User: The target is Recombinase A from Pirellulaceae.

Target sequence: MSTDHHFNDPRQTIADLQQQIRSLERGTVSTEITIRKTGCLALDTMFPQQGVRPGSLVEWIESGTASGAGTLSLLIGRQVCQPMRPIFLIDPRQQLYPPSLAALGIDLSRLVLVRPTTKRDALWACEEALRSRSAGIVWAQIDHLSVTAARRLRLAVEDSESVCFLIRPHQALQQPSWAEVRLVVEPQPSHSESPRYRVSVAYSQGRTLRSTTDIQIDRHRGTIDEFSHPATKGSLLLVS

Starting binder: MLTEEERRKILALIKLDAAEAILSGMDPDSPVAIFLSDIDVDDDPSGEVYKVEGGYYIIMKRKDLRKYLKRLKKKL

Folding the sequences together gives this model.
Amino acid sequence: MSTDHHFNDPRQTIADLQQQIRSLERGTVSTEITIRKTGCLALDTMFPQQGVRPGSLVEWIESGTASGAGTLSLLIGRQVCQPMRPIFLIDPRQQLYPPSLAALGIDLSRLVLVRPTTKRDALWACEEALRSRSAGIVWAQIDHLSVTAARRLRLAVEDSESVCFLIRPHQALQQPSWAEVRLVVEPQPSHSESPRYRVSVAYSQGRTLRSTTDIQIDRHRGTIDEFSHPATKGSLLLVS
Amino acid sequence: MLTEEERRKILALIKLDAAEAILSGMDPDSPVAIFLSDIDVDDDPSGEVYKVEGGYYIIMKRKDLRKYLKRLKKKL
């Protein structure tokens, strides 16, 4: 029999392509998992490994409407995603608009944006994107997440080089989670076209160096920087 | 060293293969939309492929979308 069964296996095809990508990514051969930096030192210190660990699940929790959790998590996802791996966006709310994503500096050629029509299919899409082992980032809006589904997602990402970003409503804080890190994002006042957010650690599996930071996005430079309030020295001294 | 076109083709194959896998467990009759860019699509599909700014939306029942993505992958 000259038939070769591995040729019909979709996962073998993905493995071959992943091997080619790893060859392209080898500026240096690495045998260890490399922590991915967010591009903002303050945010890096809000993770127990000083950056985003491949194989981890992170929740970005909305503080309310227009909190910025979606926007910030997309920009960080772009930054931590390996250059030759796609960004998977699972958008059951049908809120993502690709021209707006391009305006934020997201390379549309790297996107796979999926709009399932049911919440069950959204969870399935997220889990299967992780199991494909091809994604750099799997980003998904998930309003309701059962304990069983959360465990499945955690296990699906655990053995991969991917990172799972879940965007969760504020009510998710009342529910247990299997996330390595849970971040709450709230908008901050801004007098410029550089939106500002406060990011707070609601949960971390390990110790973090920082529990809260304020950040500012520079849309023209495509950067995320710590926003420090003006010096608070002498607030007591300046009461005069 | 890969050229820019070779890199684009490899990324397109990875995107299409992963998208096909993602769809495999969904209800075959459920409509689903997928957005992709930097791929060649069939000319004038009967209202199921929409050219938009920056790429294409492909909107089909899951079972049909899976077949469509397989066809696109073969063209690479």

Reply: All structures and binding effects discussed here are predicted by computation rather than measured in a laboratory.

User: The first step is Ala18Leu with Asp38Ala. In the binder's first helix, Ala18 touches target Phe88, while loop residue Asp38 meets target Ser109. What happens?

Reply: The pair is predicted to weaken binding, so the start remains the parent. Both new residues keep the same partners, but binder Pro31 loses its backbone hydrogen bond to target Thr117. Leucine may be too long here, though either replacement could be responsible.

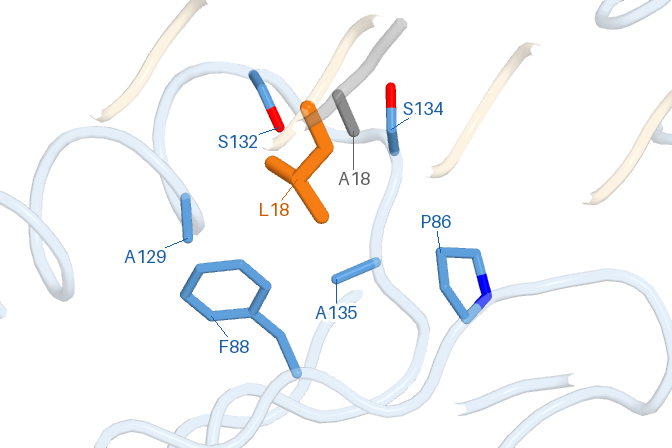
Ala18Leu near target Phe88, Ala129 and Ser132, with the old side chain gray, the new one orange and target residues blue. Only one of the repeated predictions is pictured each time, with dashes for its possible hydrogen bonds; the text follows the consensus of the predictions, so the two can differ.

User: What about Leu11Gln, Ile14Gln and Ser24Gln in that helix? Leu11 and Ile14 rest on target Pro86, Leu11 also meets Arg110, and Ser24 grazes Trp124.

Reply: This is a much poorer predicted binder. Gln14 still meets target Pro86, but Gln11 only brushes the surface and Gln24 finds no stable partner. Polar amides probably cover the proline ring less well than hydrocarbon side chains.

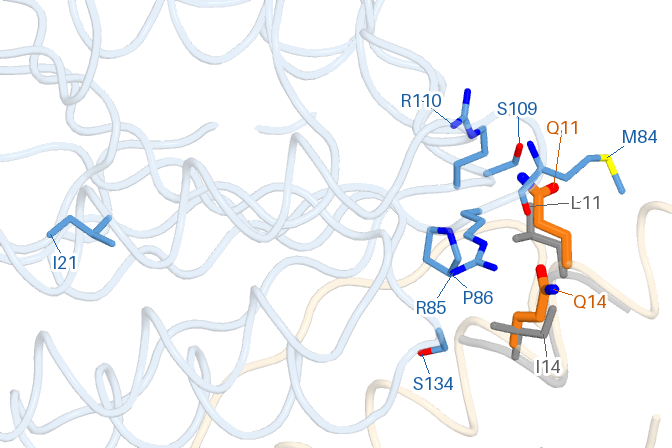
Ile14Gln and Leu11Gln near target Met84, Pro86 and Arg110.

User: And Leu13Phe with Ile34Asn? Leu13 has no lasting target contact, while Ile34, in the binder's first strand, lies against target Val112 and Val114.

Reply: The variant is far inferior by the score, and its placement is too uncertain to assign contacts. A plausible cause is polar asparagine facing the valines, although Phe13 may contribute.

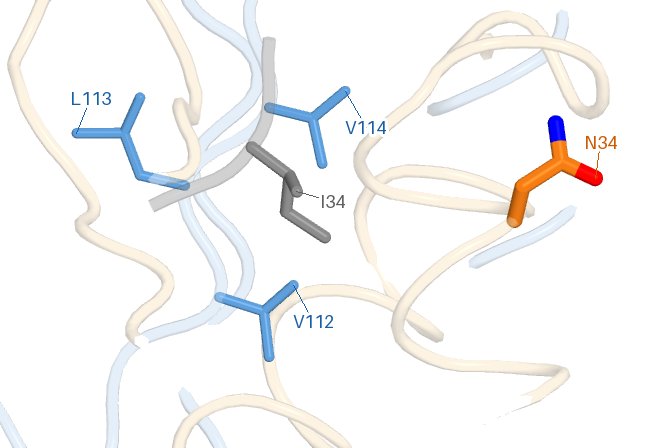
Ile34Asn, overlaid on the parent's pose, beside target Val112, Leu113 and Val114.

User: How do Leu11Phe and Gly25Ser fare? Leu11 contacts target Pro86 and Arg110, and loop residue Gly25 skims Trp124.

Reply: Predicted binding is essentially unchanged, and the parent stays. Phe11 keeps leucine's partners and adds target Met84 and Arg85, while Ser25 meets Trp124 and hydrogen-bonds to Glu128. Phenylalanine seems to preserve the hydrophobic cover, but the extra contacts bring no evident gain.

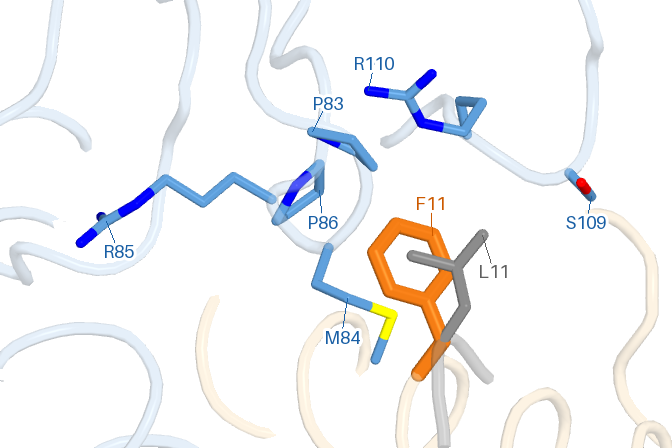
Leu11Phe near target Met84, Arg85, Pro86 and Arg110.

User: What of Gly25Lys and Ser30Thr? These loop residues sit at the fringe, Gly25 by target Trp124 and Ser30 by Thr117 and Asp121.

Reply: The score is about level, so neither is kept. Lys25 lies against target Trp124 and Thr30 hydrogen-bonds to Thr117. These contacts may be too exposed to water to add much.

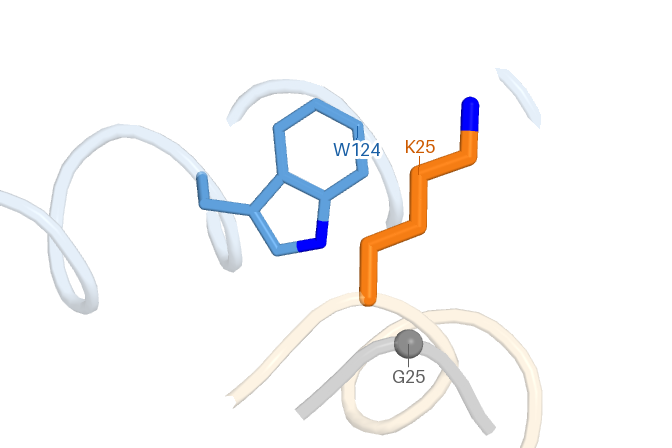
Gly25Lys beside target Trp124.

User: Suppose we make Gly25Leu and Leu36Trp. Gly25 grazes target Trp124, and Leu36, in the first strand, touches Val112.

Reply: They are predicted to weaken binding greatly, and no reliable bound arrangement emerges. Since position 25 tolerates serine and lysine, I suspect tryptophan crowds the strand, but leucine is not ruled out.

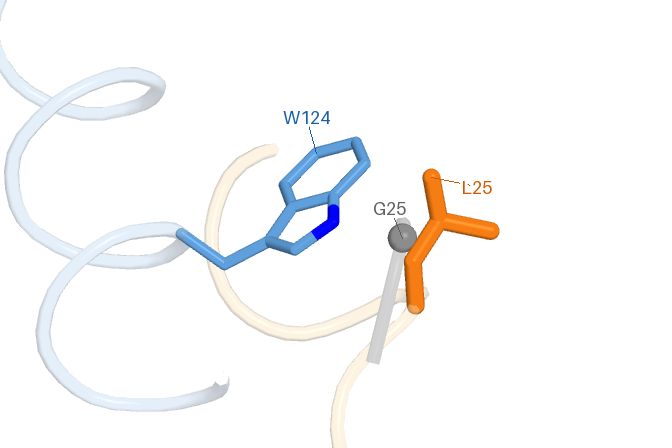
Gly25Leu beside target Trp124.

User: Now take Leu11Glu, Ile14Trp and Leu36Met. The old residues at 11 and 14 cover target Pro86, Leu11 also reaches Arg110, and Leu36 meets Val112.

Reply: By the score, this is far inferior. Glu11 retains neither partner and meets target Met84 instead. Trp14 spreads over target Ile21 and Met84 through Pro86, while Met36 keeps Val112. Charge at 11 or bulk at 14 may unseat the helix.

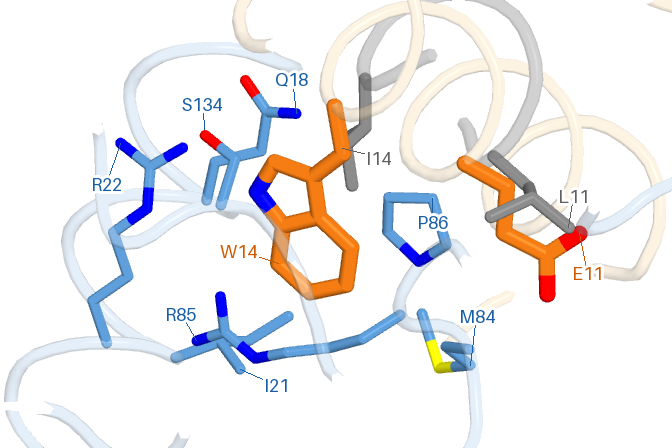
Ile14Trp and Leu11Glu near target Ile21, Met84, Arg85 and Pro86.

User: What happens with Leu11Trp and Lys15His? Leu11 touches target Pro86 and Arg110, while its helix neighbor Lys15 contacts Pro86 and Val112 and hydrogen-bonds to the Ser109 backbone.

Reply: The result is a far poorer predicted binder. Trp11 leaves Pro86 for target Ile21, Met84 and Arg85, and His15 bonds to the Arg110 backbone instead. Binder Ile34 and Leu36 lose target Val114 and Val112, respectively, suggesting that the new rings shift the whole binder.

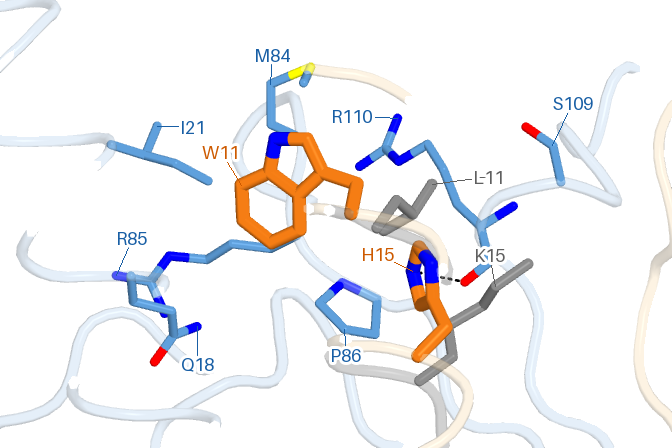
Lys15His and Leu11Trp near target Met84, Pro86, Ser109 and Arg110.

User: How about Ala21Arg and Val52Ile? Ala21, in the first helix, just reaches target Glu128, and Val52, in the second strand, has no consistent target contact.

Reply: Together they are predicted to strengthen binding, and this becomes the parent. Arg21 reaches target Ser132, and Ile52 meets Pro98. Longer side chains probably bridge gaps at both sites, with arginine's charge suiting nearby Glu128, but their shares cannot be separated.

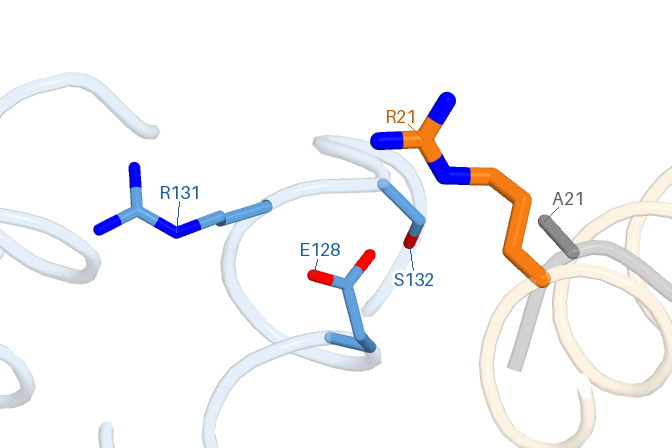
Ala21Arg near target Glu128, Arg131 and Ser132.

User: What about Ile34Phe, Phe35Tyr and Ser37Asp? Ile34 touches target Val112 and Val114. Phe35 contacts Pro98, Leu108, Leu111 and Leu113, pairing backbones with Leu113. Loop residue Ser37 hydrogen-bonds to the Leu108 and Ser109 backbone.

Reply: Predicted binding weakens sharply, and the parent stays. Both rings keep their predecessors' partners, but Asp37 loses the hydrogen bonds. Aspartate cannot donate to backbone carbonyls as serine can, and tyrosine's hydroxyl may suit the oily pocket poorly.

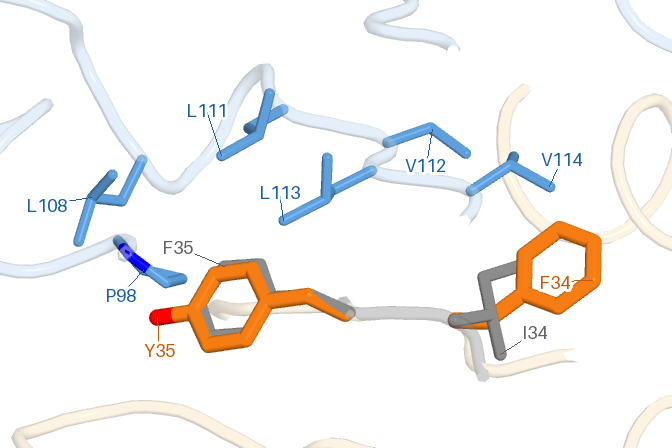
Phe35Tyr and Ile34Phe near target Pro98, Leu108, Val112, Leu113 and Val114.

User: And Leu13Val with Ser30Phe? In this parent, Leu13 touches the target's Ile14, and Ser30 brushes Thr117 and Asp121.

Reply: That variant is inferior by the score and is dropped. Val13 meets target Leu17 instead, and Phe30 only grazes Thr117. The ring may be left exposed, but the contacts offer no clear explanation.

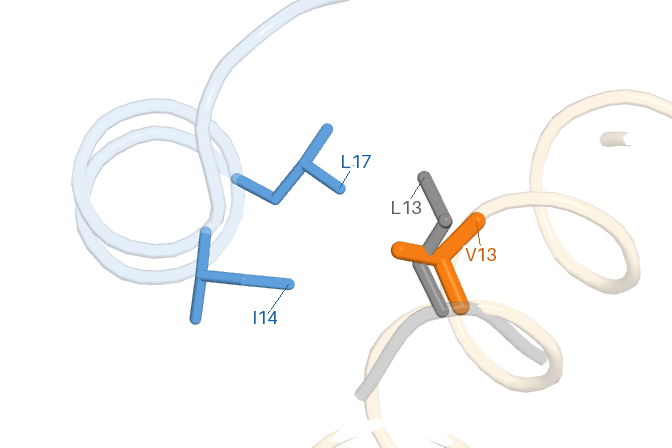
Leu13Val near target Ile14 and Leu17.

User: What follows from Ala18Val and Met26Gly? Ala18 touches target Phe88, and loop residue Met26 lies against Asp121 and Ala125.

Reply: This is a better predicted binder and the new parent. Val18 keeps target Phe88 and adds Ala129 and Ser132, while Gly26 scarcely reaches Asp121. Compact valine may fill a hollow that leucine overfills, though glycine could also help by relaxing the loop.

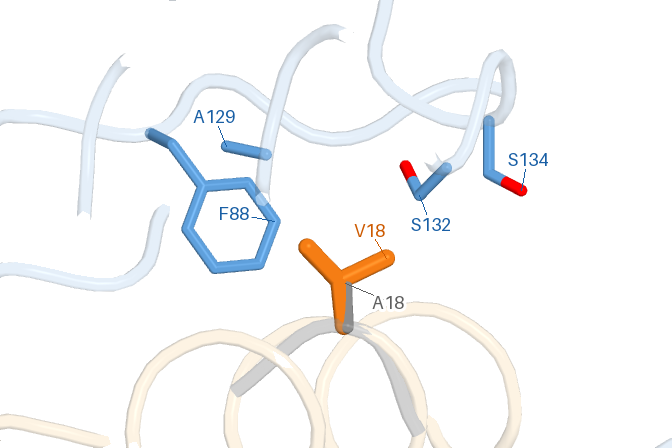
Ala18Val near target Phe88, Ala129 and Ser132.

User: Consider Ala19Ile, Ala33Ser and Phe35Trp. Helix residue Ala19 grazes target Phe88. In the strand, Ala33 pairs backbones with Arg115, and Phe35 pairs with Leu113 while filling the pocket by Pro98 and Leu108.

Reply: The combination is superior by the score and is carried forward. Ile19 contacts target Phe88 and Val112. Ser33 and Trp35 preserve the backbone pairing, with Ser33 also resting against Arg115 and Trp35 occupying the pocket, though no longer touching Leu111. Binder Arg7 gains a salt bridge to target Asp107 and a hydrogen bond to Ser109. Fuller hydrophobic packing is a likely reason, but no single replacement can be credited.

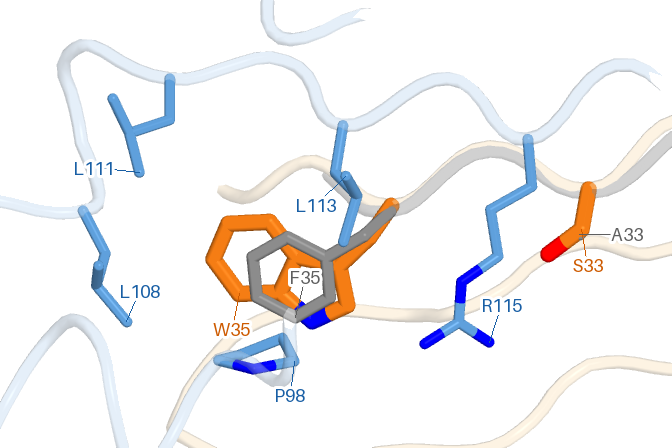
Phe35Trp and Ala33Ser near target Pro98, Leu108, Leu113 and Arg115.

User: What do Ile22Phe, Ile52Thr and Glu53Gln do? Helix residue Ile22 contacts target Phe88 and Ala125, Ile52 meets Tyr97 and Pro99, and loop residue Glu53 spans Pro98, Pro99, Ala102 and Leu108.

Reply: They are predicted to weaken binding, so the parent stands. Phe22 trades target Phe88 for Val114 and Trp124, Thr52 only skims its partners, and Gln53 keeps just Pro99. Thinner coverage of the target's prolines may explain the loss, as may the larger ring at 22.

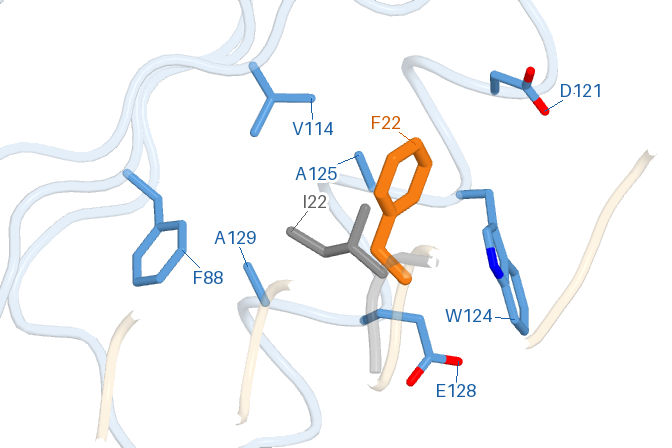
Ile22Phe near target Phe88, Val114, Trp124 and Ala125.

User: And Ile10Tyr, Trp35Ile and Leu76Asp? Helix residue Ile10 touches target Met84, Trp35 contacts Pro98, Leu108 and Leu113, and terminal Leu76 grazes Arg11.

Reply: This design is far inferior by the score. Tyr10 turns to target Leu17 and Gln20, Ile35 keeps its backbone pairing but loses Leu108, and Asp76 has no lasting partner. Binder Arg7 also loses its bonds to target Asp107 and Ser109. Isoleucine probably underfills the pocket, and tyrosine may displace the helix.

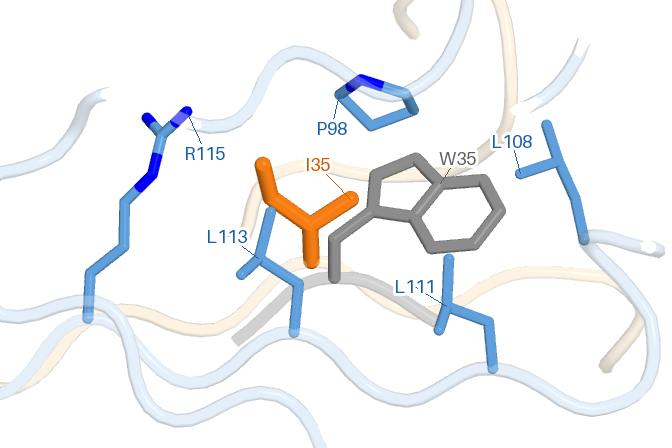
Trp35Ile near target Pro98, Leu108 and Leu113.

User: Which design is best overall?

Reply: It is the parent carrying Ala18Val, Ala19Ile, Ala21Arg, Met26Gly, Ala33Ser, Phe35Trp and Val52Ile, a much better predicted binder than the start, with a confidently modelled interface.

Final binder: MLTEEERRKILALIKLDVIERILSGGDPDSPVSIWLSDIDVDDDPSGEVYKIEGGYYIIMKRKDLRKYLKRLKKKL

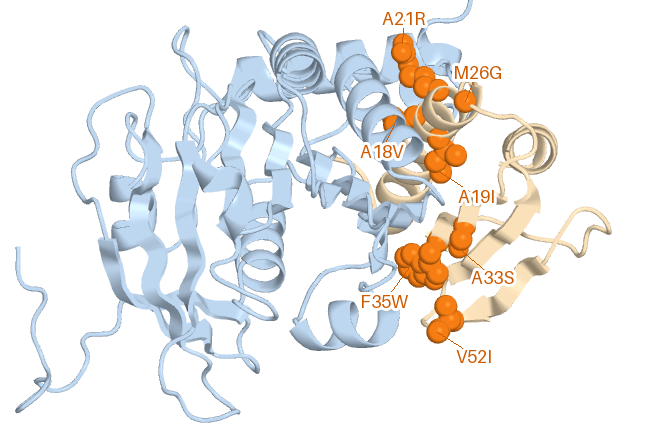
The final complex, with the target pale blue, the binder pale orange and side chains that differ from the start as orange spheres.

User: What does this target want from a binder?

Reply: The predictions favor a strand whose positions 33 and 35 pair with the backbone of target Arg115 and Leu113. Position 35 suits tryptophan or phenylalanine, filling the pocket by target Pro98 and Leu108, with Ile52 and Glu53 covering the neighboring surface around Pro99.

Alongside, they favor a helix with a hydrophobic face: leucine or phenylalanine at 11 and isoleucine at 14 over target Pro86, and compact branched residues at 18, 19 and 22 around Phe88. Polar contacts line the edges, with binder Lys15 bonding to the target's Ser109 backbone and, in the final model, binder Arg7, Arg21 and Arg62 forming salt bridges to target Asp107, Glu128 and Asp121.

Because replacements come in groups, the cautions are inferences. The predictions disfavor polar residues at 11, 14 or 34, tryptophan at 11, 14 or 36, a smaller side chain at 35, and aspartate at 37. Extra contacts from loop positions 25 and 30 bring no predicted gain.